# Editing a minibinder against a BolA-like protein

The target is a eukaryotic BolA-like protein. Its site combines a helical surface, where hydrophobic and charged side chains mix, with a neighboring loop and strand.

Target sequence: MESTGGPVAETIQRKIRTGAEPQHLEIVNESYMHNVPKGSETHFRVVVVSKKFEGMPLIKRHKLIYGLLEEELASGVHALAIEAKTPAQWESSDQTPKTSPACRGGFGK

The starting minibinder, 91 residues long: NMKRLVKKFEKLVERFEEMGLEDYLDKALKMNDILYVIAKTDNLEQKIKLYKKLKRQLRKLKRMAKPEYRDEVEEFEELVEEMKEEIEALQ

Co-folded model of the target and the binder:
């Protein structure tokens, strides 16, 4: 069960793979960026690219991911930053700057 | 009751997405993520810490808000205040 990520990261990966069936998945432990003990698994950023998100508003995509991770959010995960895209949206963002190309003037994302 | 607040908050976030307000949507999604964790964690200290984060995001949303979206921003503010009351009830 040992891997390059800690046990919480492994659990998150497994649950998202099962429940969202992503074509692309990134899981990043960002706890080191916060005032928490070294080695903590409390703050995560996830990138989930899935065909299941087609036709689904962003808030519903976030809710799907939260639902998969209820146990982790109830106990040890304090923050979860989610990027949830369709494959078409992911392919489009990979080919353009990370700044918000759909709207000029400093959206910041 | 936190569940109902989360549901109401989700509807407001969905409205910004339908209106194509990407800057507002980005802020509202961050607030929704925080609020959802507040509702799910069983750690009161963490709820209080996250509520402070939520208030900071609300202030940013209020600062950027144009007058034509004031009603929506006030709805977010009312829900954030209700979340405060729910957390205080746990103390």
């Amino acid at each position: 069960m040992e891997s390059t990520g800690g046990p919480v990261a492994e659990t998150i990966q497994r649950k998202i793979r099962t429940g969202a069936e992503p074509q692309h998945l990134e899981i990043v432990n960002e706890s080191y960026m916060h005032n928490v003990p070294k080695g903590s698994e409390t703050h995560f950023r996830v990138v989930v690219v899935s065909k299941k998100f087609e036709g689904m508003p962003l808030i519903k995509r976030h809710k799907l991911i939260y639902g998969l991770l209820e146990e982790e959010l109830a106990s040890g995960v304090h923050a979860l930053a989610i990027e949830a895209k369709t494959p078409a949206q992911w392919e489009s963002s990979d080919q353009t700057p990370k700044t918000s190309p759909a709207c000029r003037g400093g959206f910041g994302k | 009751n936190m569940k109902r607040l989360v549901k109401k908050f989700e509807k407001l976030v969905e409205r910004f997405e339908e209106m194509g307000l990407e800057d507002y949507l980005d802020k509202a999604l961050k607030m929704n993520d925080i609020l959802y964790v507040i509702a799910k964690t069983d750690n009161l200290e963490q709820k209080i810490k996250l509520y402070k984060k939520l208030k900071r995001q609300l202030r940013k949303l209020k600062r950027m808000a144009k007058p034509e979206y004031r009603d929506e921003v006030e709805e977010f503010e009312e829900l954030v205040e209700e979340m405060k009351e729910e957390i205080e009830a746990l103390q």

The binder's first helix meets target P57, L58, I59 and K63. Its second runs from target L58 past H62 and Y66 to E70 and L73, and its third reaches H78.

All structures and binding effects here are computed predictions, not experimental measurements. Each variant is built on the baseline, the best design so far, and compared with it.

## 1. V37F

V37F, in helix 2, scores level with the baseline. Valine rests against target H78, while phenylalanine meets Y66, L73, A79 and L80 instead. The wider hydrophobic contact brings no clear benefit, so valine stays.

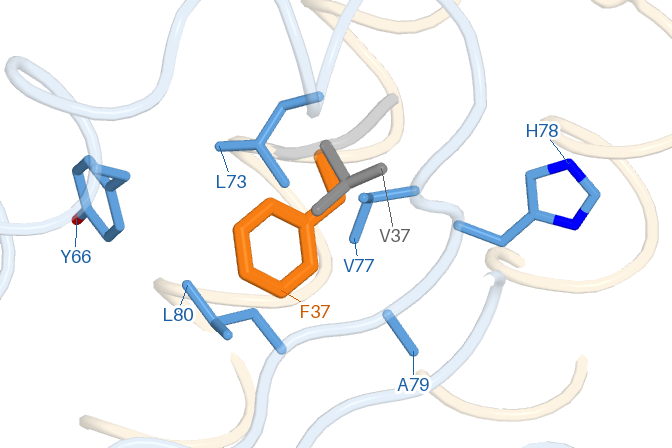
V37F near target Y66, L73, H78, A79 and L80, with the old side chain gray, the new one orange and target residues blue. Here and below, any dashes link polar atoms that lie close in one sampled model; some don't hold up in repeat predictions, and the text doesn't count them.

## 2. D23Y+Y36W

With D23Y+Y36W in helix 2, the prediction holds steady. Position 23 has no lasting target contact with either side chain. Tryptophan at 36 keeps tyrosine's contacts with target Y66 and L73 and adds E70, suggesting that either ring can cover this patch. Neither edit is kept.

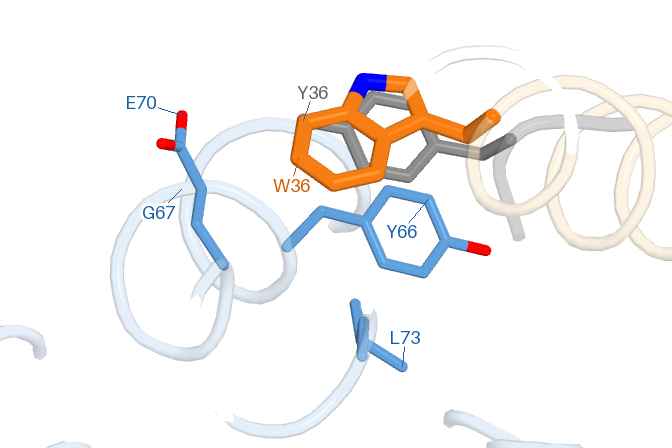
Y36W beside target Y66, E70 and L73.

## 3. L29V+N32F

L29V+N32F, also in helix 2, comes out about even. The shorter valine retains target L58 and H62 but loses I59, while phenylalanine at 32 keeps I59 and adds K63. Binder E10 and E14 gain salt bridges to target K60. Gains and losses may cancel, and the baseline stands.

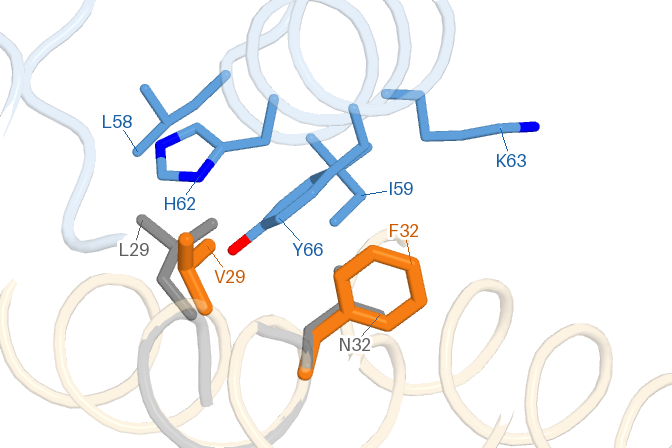
L29V+N32F with target L58, I59, H62, K63 and Y66.

## 4. Q46N

Q46N, in helix 3, scores above the baseline. Glutamine simply lies against target H78. Asparagine, one methylene shorter, keeps that contact and hydrogen-bonds to the H78 backbone. The shorter arm probably places its amide better for this loop, with less flexibility to lose. N46 is carried forward.

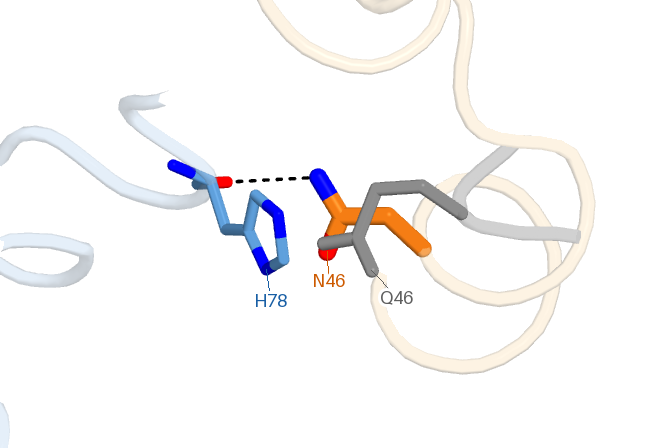
Q46N next to target H78.

## 5. N32Y+N46H

N32Y+N46H comes out far behind in the prediction. In helix 2, tyrosine touches target I59 as asparagine does. In helix 3, histidine stays against target H78 but loses the backbone hydrogen bond. Binder L25 also leaves target L58. The missing bond is a plausible cause, though the effects of the two edits cannot be separated. Both are dropped.

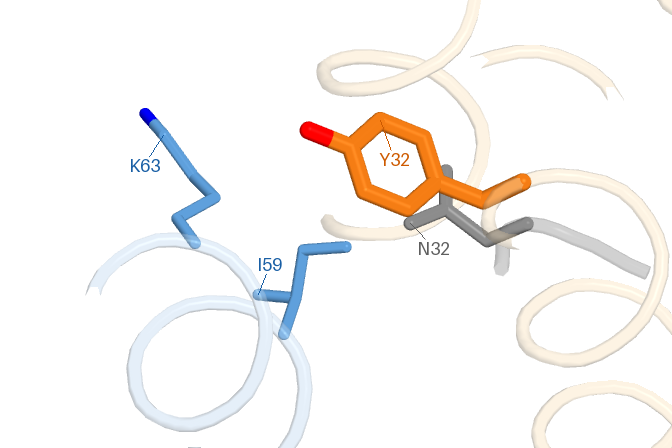
N32Y near target I59 and K63.

## 6. N32A

N32A comes out ahead in the prediction. Alanine only grazes target I59, which asparagine leans on, but its helix 2 neighbors gain: binder Y36 now reaches target I59 and K63, and binder K40 meets target Y66.

Removing a polar amide from beside a hydrophobic isoleucine may let the helix settle, and alanine also favors helical structure. A32 joins N46 in the baseline.

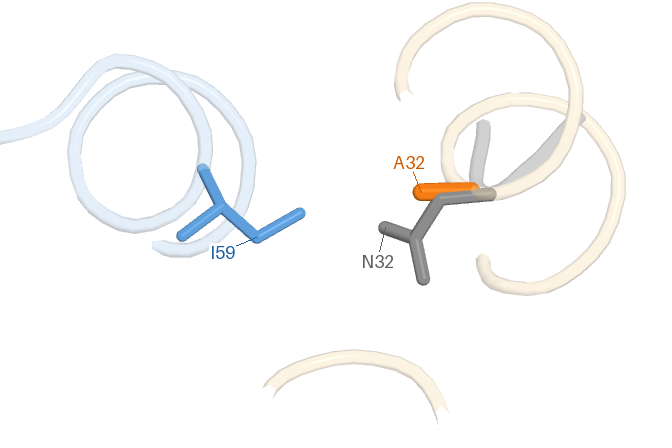
N32A beside target I59.

## 7. T41D

T41D, in the loop after helix 2, scores below the baseline. Threonine brushes target L73 and A74, whereas aspartate hydrogen-bonds to H78. Binder V37 also gains contact with H78, but binder D42 loses its backbone-to-backbone hydrogen bond with target A74, and binder L25 loses target L58. The new bond may not repay those losses, and T41 stays.

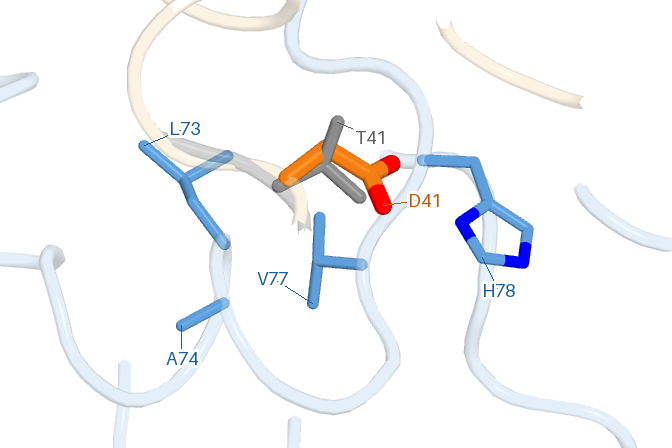
T41D with target L73, A74, V77 and H78.

## 8. K40R

K40R, near the end of helix 2, leaves the prediction essentially unchanged. Both side chains lie along target Y66, E70 and L73. Arginine exchanges lysine's salt bridge to E70 for a hydrogen bond to the Y66 backbone, apparently an even trade. Lysine is retained.

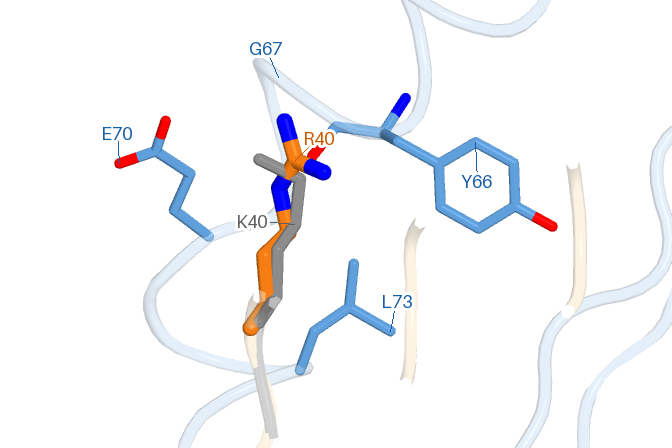
K40R alongside target Y66, E70 and L73.

## 9. D33N

The helix 2 edit D33N falls behind in the prediction. Asparagine, like aspartate, hydrogen-bonds to target H62 and sits against Y66, so the contacts do not explain the drop. A charged carboxylate may be a better partner for the histidine than a neutral amide. D33 remains.

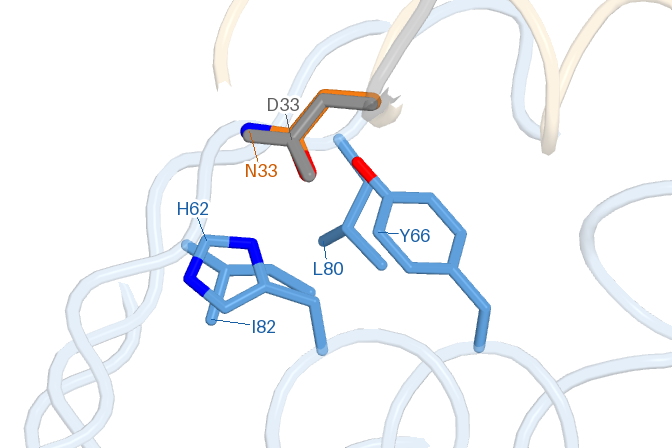
D33N near target H62, Y66, L80 and I82.

## 10. T41F

T41F scores far below the baseline. Where threonine skims target L73 and A74, phenylalanine presses against both and against H78. Meanwhile binder D42 loses its backbone hydrogen bond and its packing with target A74, and binder K40 parts from target Y66. The bulky ring seems to gain its contacts by displacing its neighbors, and it is discarded.

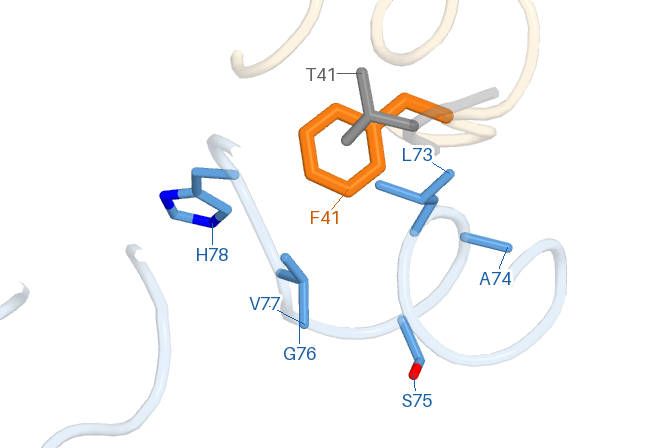
T41F beside the target stretch from L73 to H78.

## 11. K40R+K53R

K40R+K53R roughly ties with the baseline. R40 again swaps the salt bridge with target E70 for a bond to the Y66 backbone. In helix 3, K53 has no steady partner on the target and R53 only just reaches A79, probably too lightly to matter. Neither is adopted.

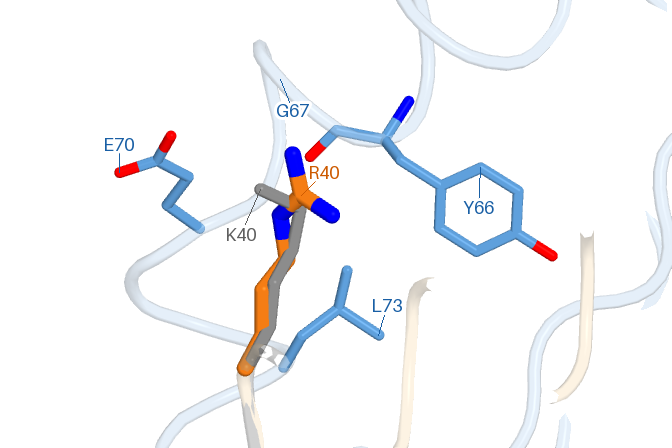
K40R with target Y66, G67, E70 and L73.

## 12. D26E

D26E makes no appreciable difference to the prediction. This helix 2 position keeps its negative charge, and neither side chain holds a stable contact with the target. The baseline is unchanged.

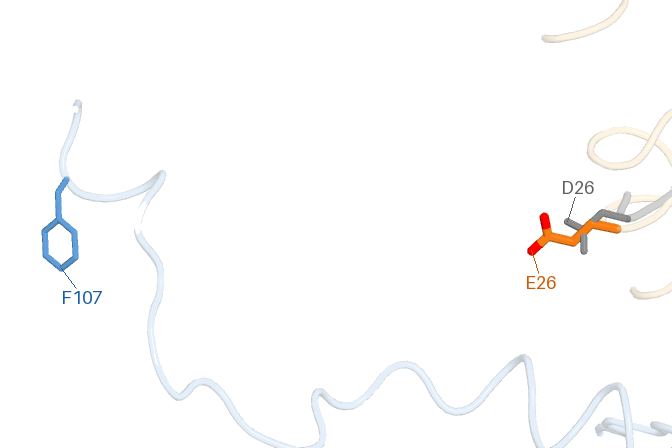
D26E shown with target F107.

## 13. E10H+T41D

E10H+T41D scores above the baseline. In helix 1, histidine gives up glutamate's salt bridge to target K63, stays against I59 and K63, and adds Y66. In the loop, aspartate replaces threonine's light touch on target L73 and A74 with packing and a hydrogen bond at H78.

The binder also shifts on the target. The backbones of binder A32 and D33 now hydrogen-bond to target Y66, and D33 bonds to the backbone of target I82. In exchange, binder Y36 loses target I59 and K63, and binder K40 loses Y66.

T41D alone scores below this same baseline, so adding E10H reverses the outcome, perhaps by allowing a placement that suits the aspartate. E10H is not tested alone, which leaves open whether D41 helps. Both edits are carried forward.

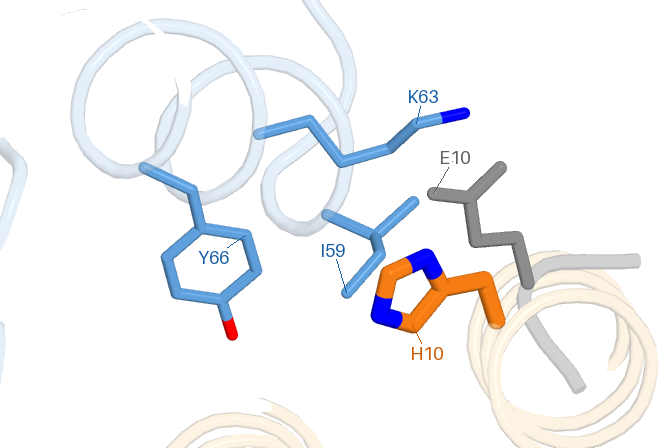
E10H near target I59, K63 and Y66.

## 14. K40R

On the new baseline, K40R scores about the same. Here arginine preserves lysine's salt bridge to target E70, so either positive side chain appears adequate. Binder L25 loses touch with target L58 at no evident cost. K40 stays.

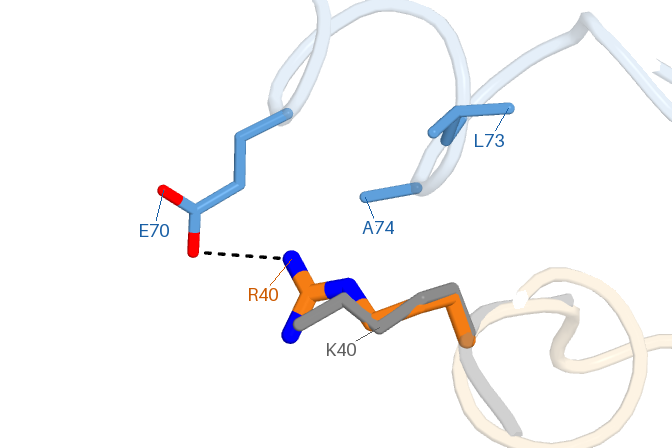
K40R beside target E70, L73 and A74.

## 15. D42K

The loop edit D42K comes out level. Either side chain only grazes target A74, which may be why reversing the charge matters so little. Binder K40 picks up target L73, while binder L25 lets go of target L58. The edit is not kept.

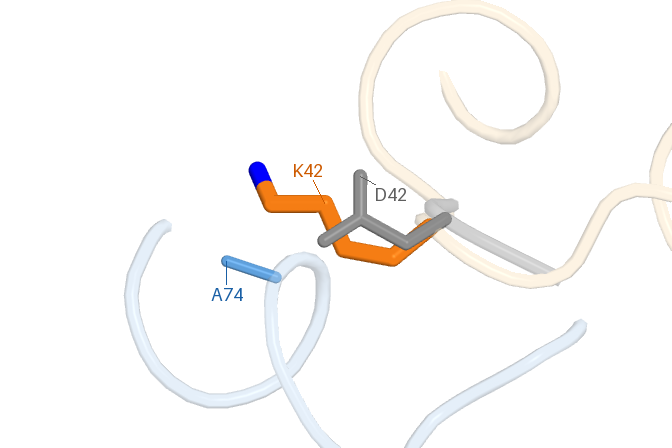
D42K next to target A74.

## 16. E14D+K40R

E14D+K40R lands neither clearly ahead nor behind. In helix 1, glutamate's contact with target I59 gives way to aspartate's faint touch on P57 and I59. R40 lacks the salt bridge to target E70 and merely brushes L73 and A74. Both original contacts seem dispensable here, but the baseline stands.

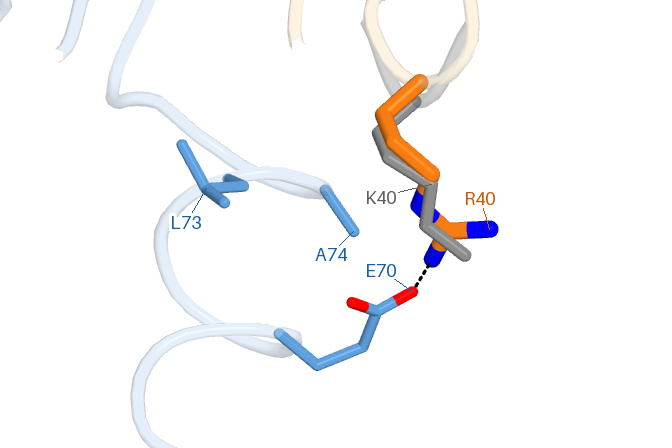
K40R near target E70, L73 and A74.

## What this target wants from a binder

The best design carries E10H+N32A+T41D+Q46N. It scores far above the start, and its interface is predicted with confidence.

Final sequence: NMKRLVKKFHKLVERFEEMGLEDYLDKALKMADILYVIAKDDNLENKIKLYKKLKRQLRKLKRMAKPEYRDEVEEFEELVEEMKEEIEALQ

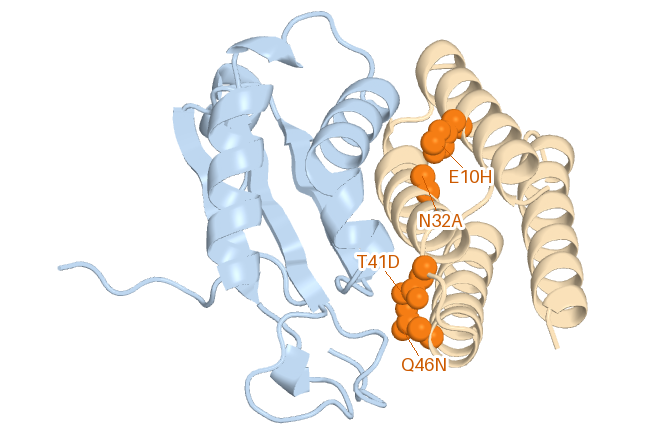
The final complex, with the target pale blue, the binder pale orange and the side chains from E10H+N32A+T41D+Q46N as orange spheres.

The modelled interface has hydrophobic cover at both ends. Binder V13, L25 and L29 cover the patch formed by target L58 and I59, with binder E17 bonding to the L58 backbone. Binder Y36 lies on target Y66 and L73, and binder V37 on target H78 and A79. Variants with larger rings at 36 or 37 offer no predicted gain.

Around that cover, the predictions favor short, well-placed side chains on the binder: aspartate at 33 facing target H62, Y66 and I82, asparagine at 46 for the H78 backbone, and alanine at 32. They also favor histidine at 10 paired with aspartate at 41, although that aspartate alone falls behind. Position 40 accepts lysine or arginine, and the edits tried at peripheral positions 23, 26, 42 and 53 change little.

The predictions argue against neutralizing D33, placing a bulky ring at 41, or combining tyrosine at 32 with histidine at 46. On this surface, an edit's own new contacts need to be weighed against what its neighbors gain or lose, especially hydrogen bonds to the target's backbone.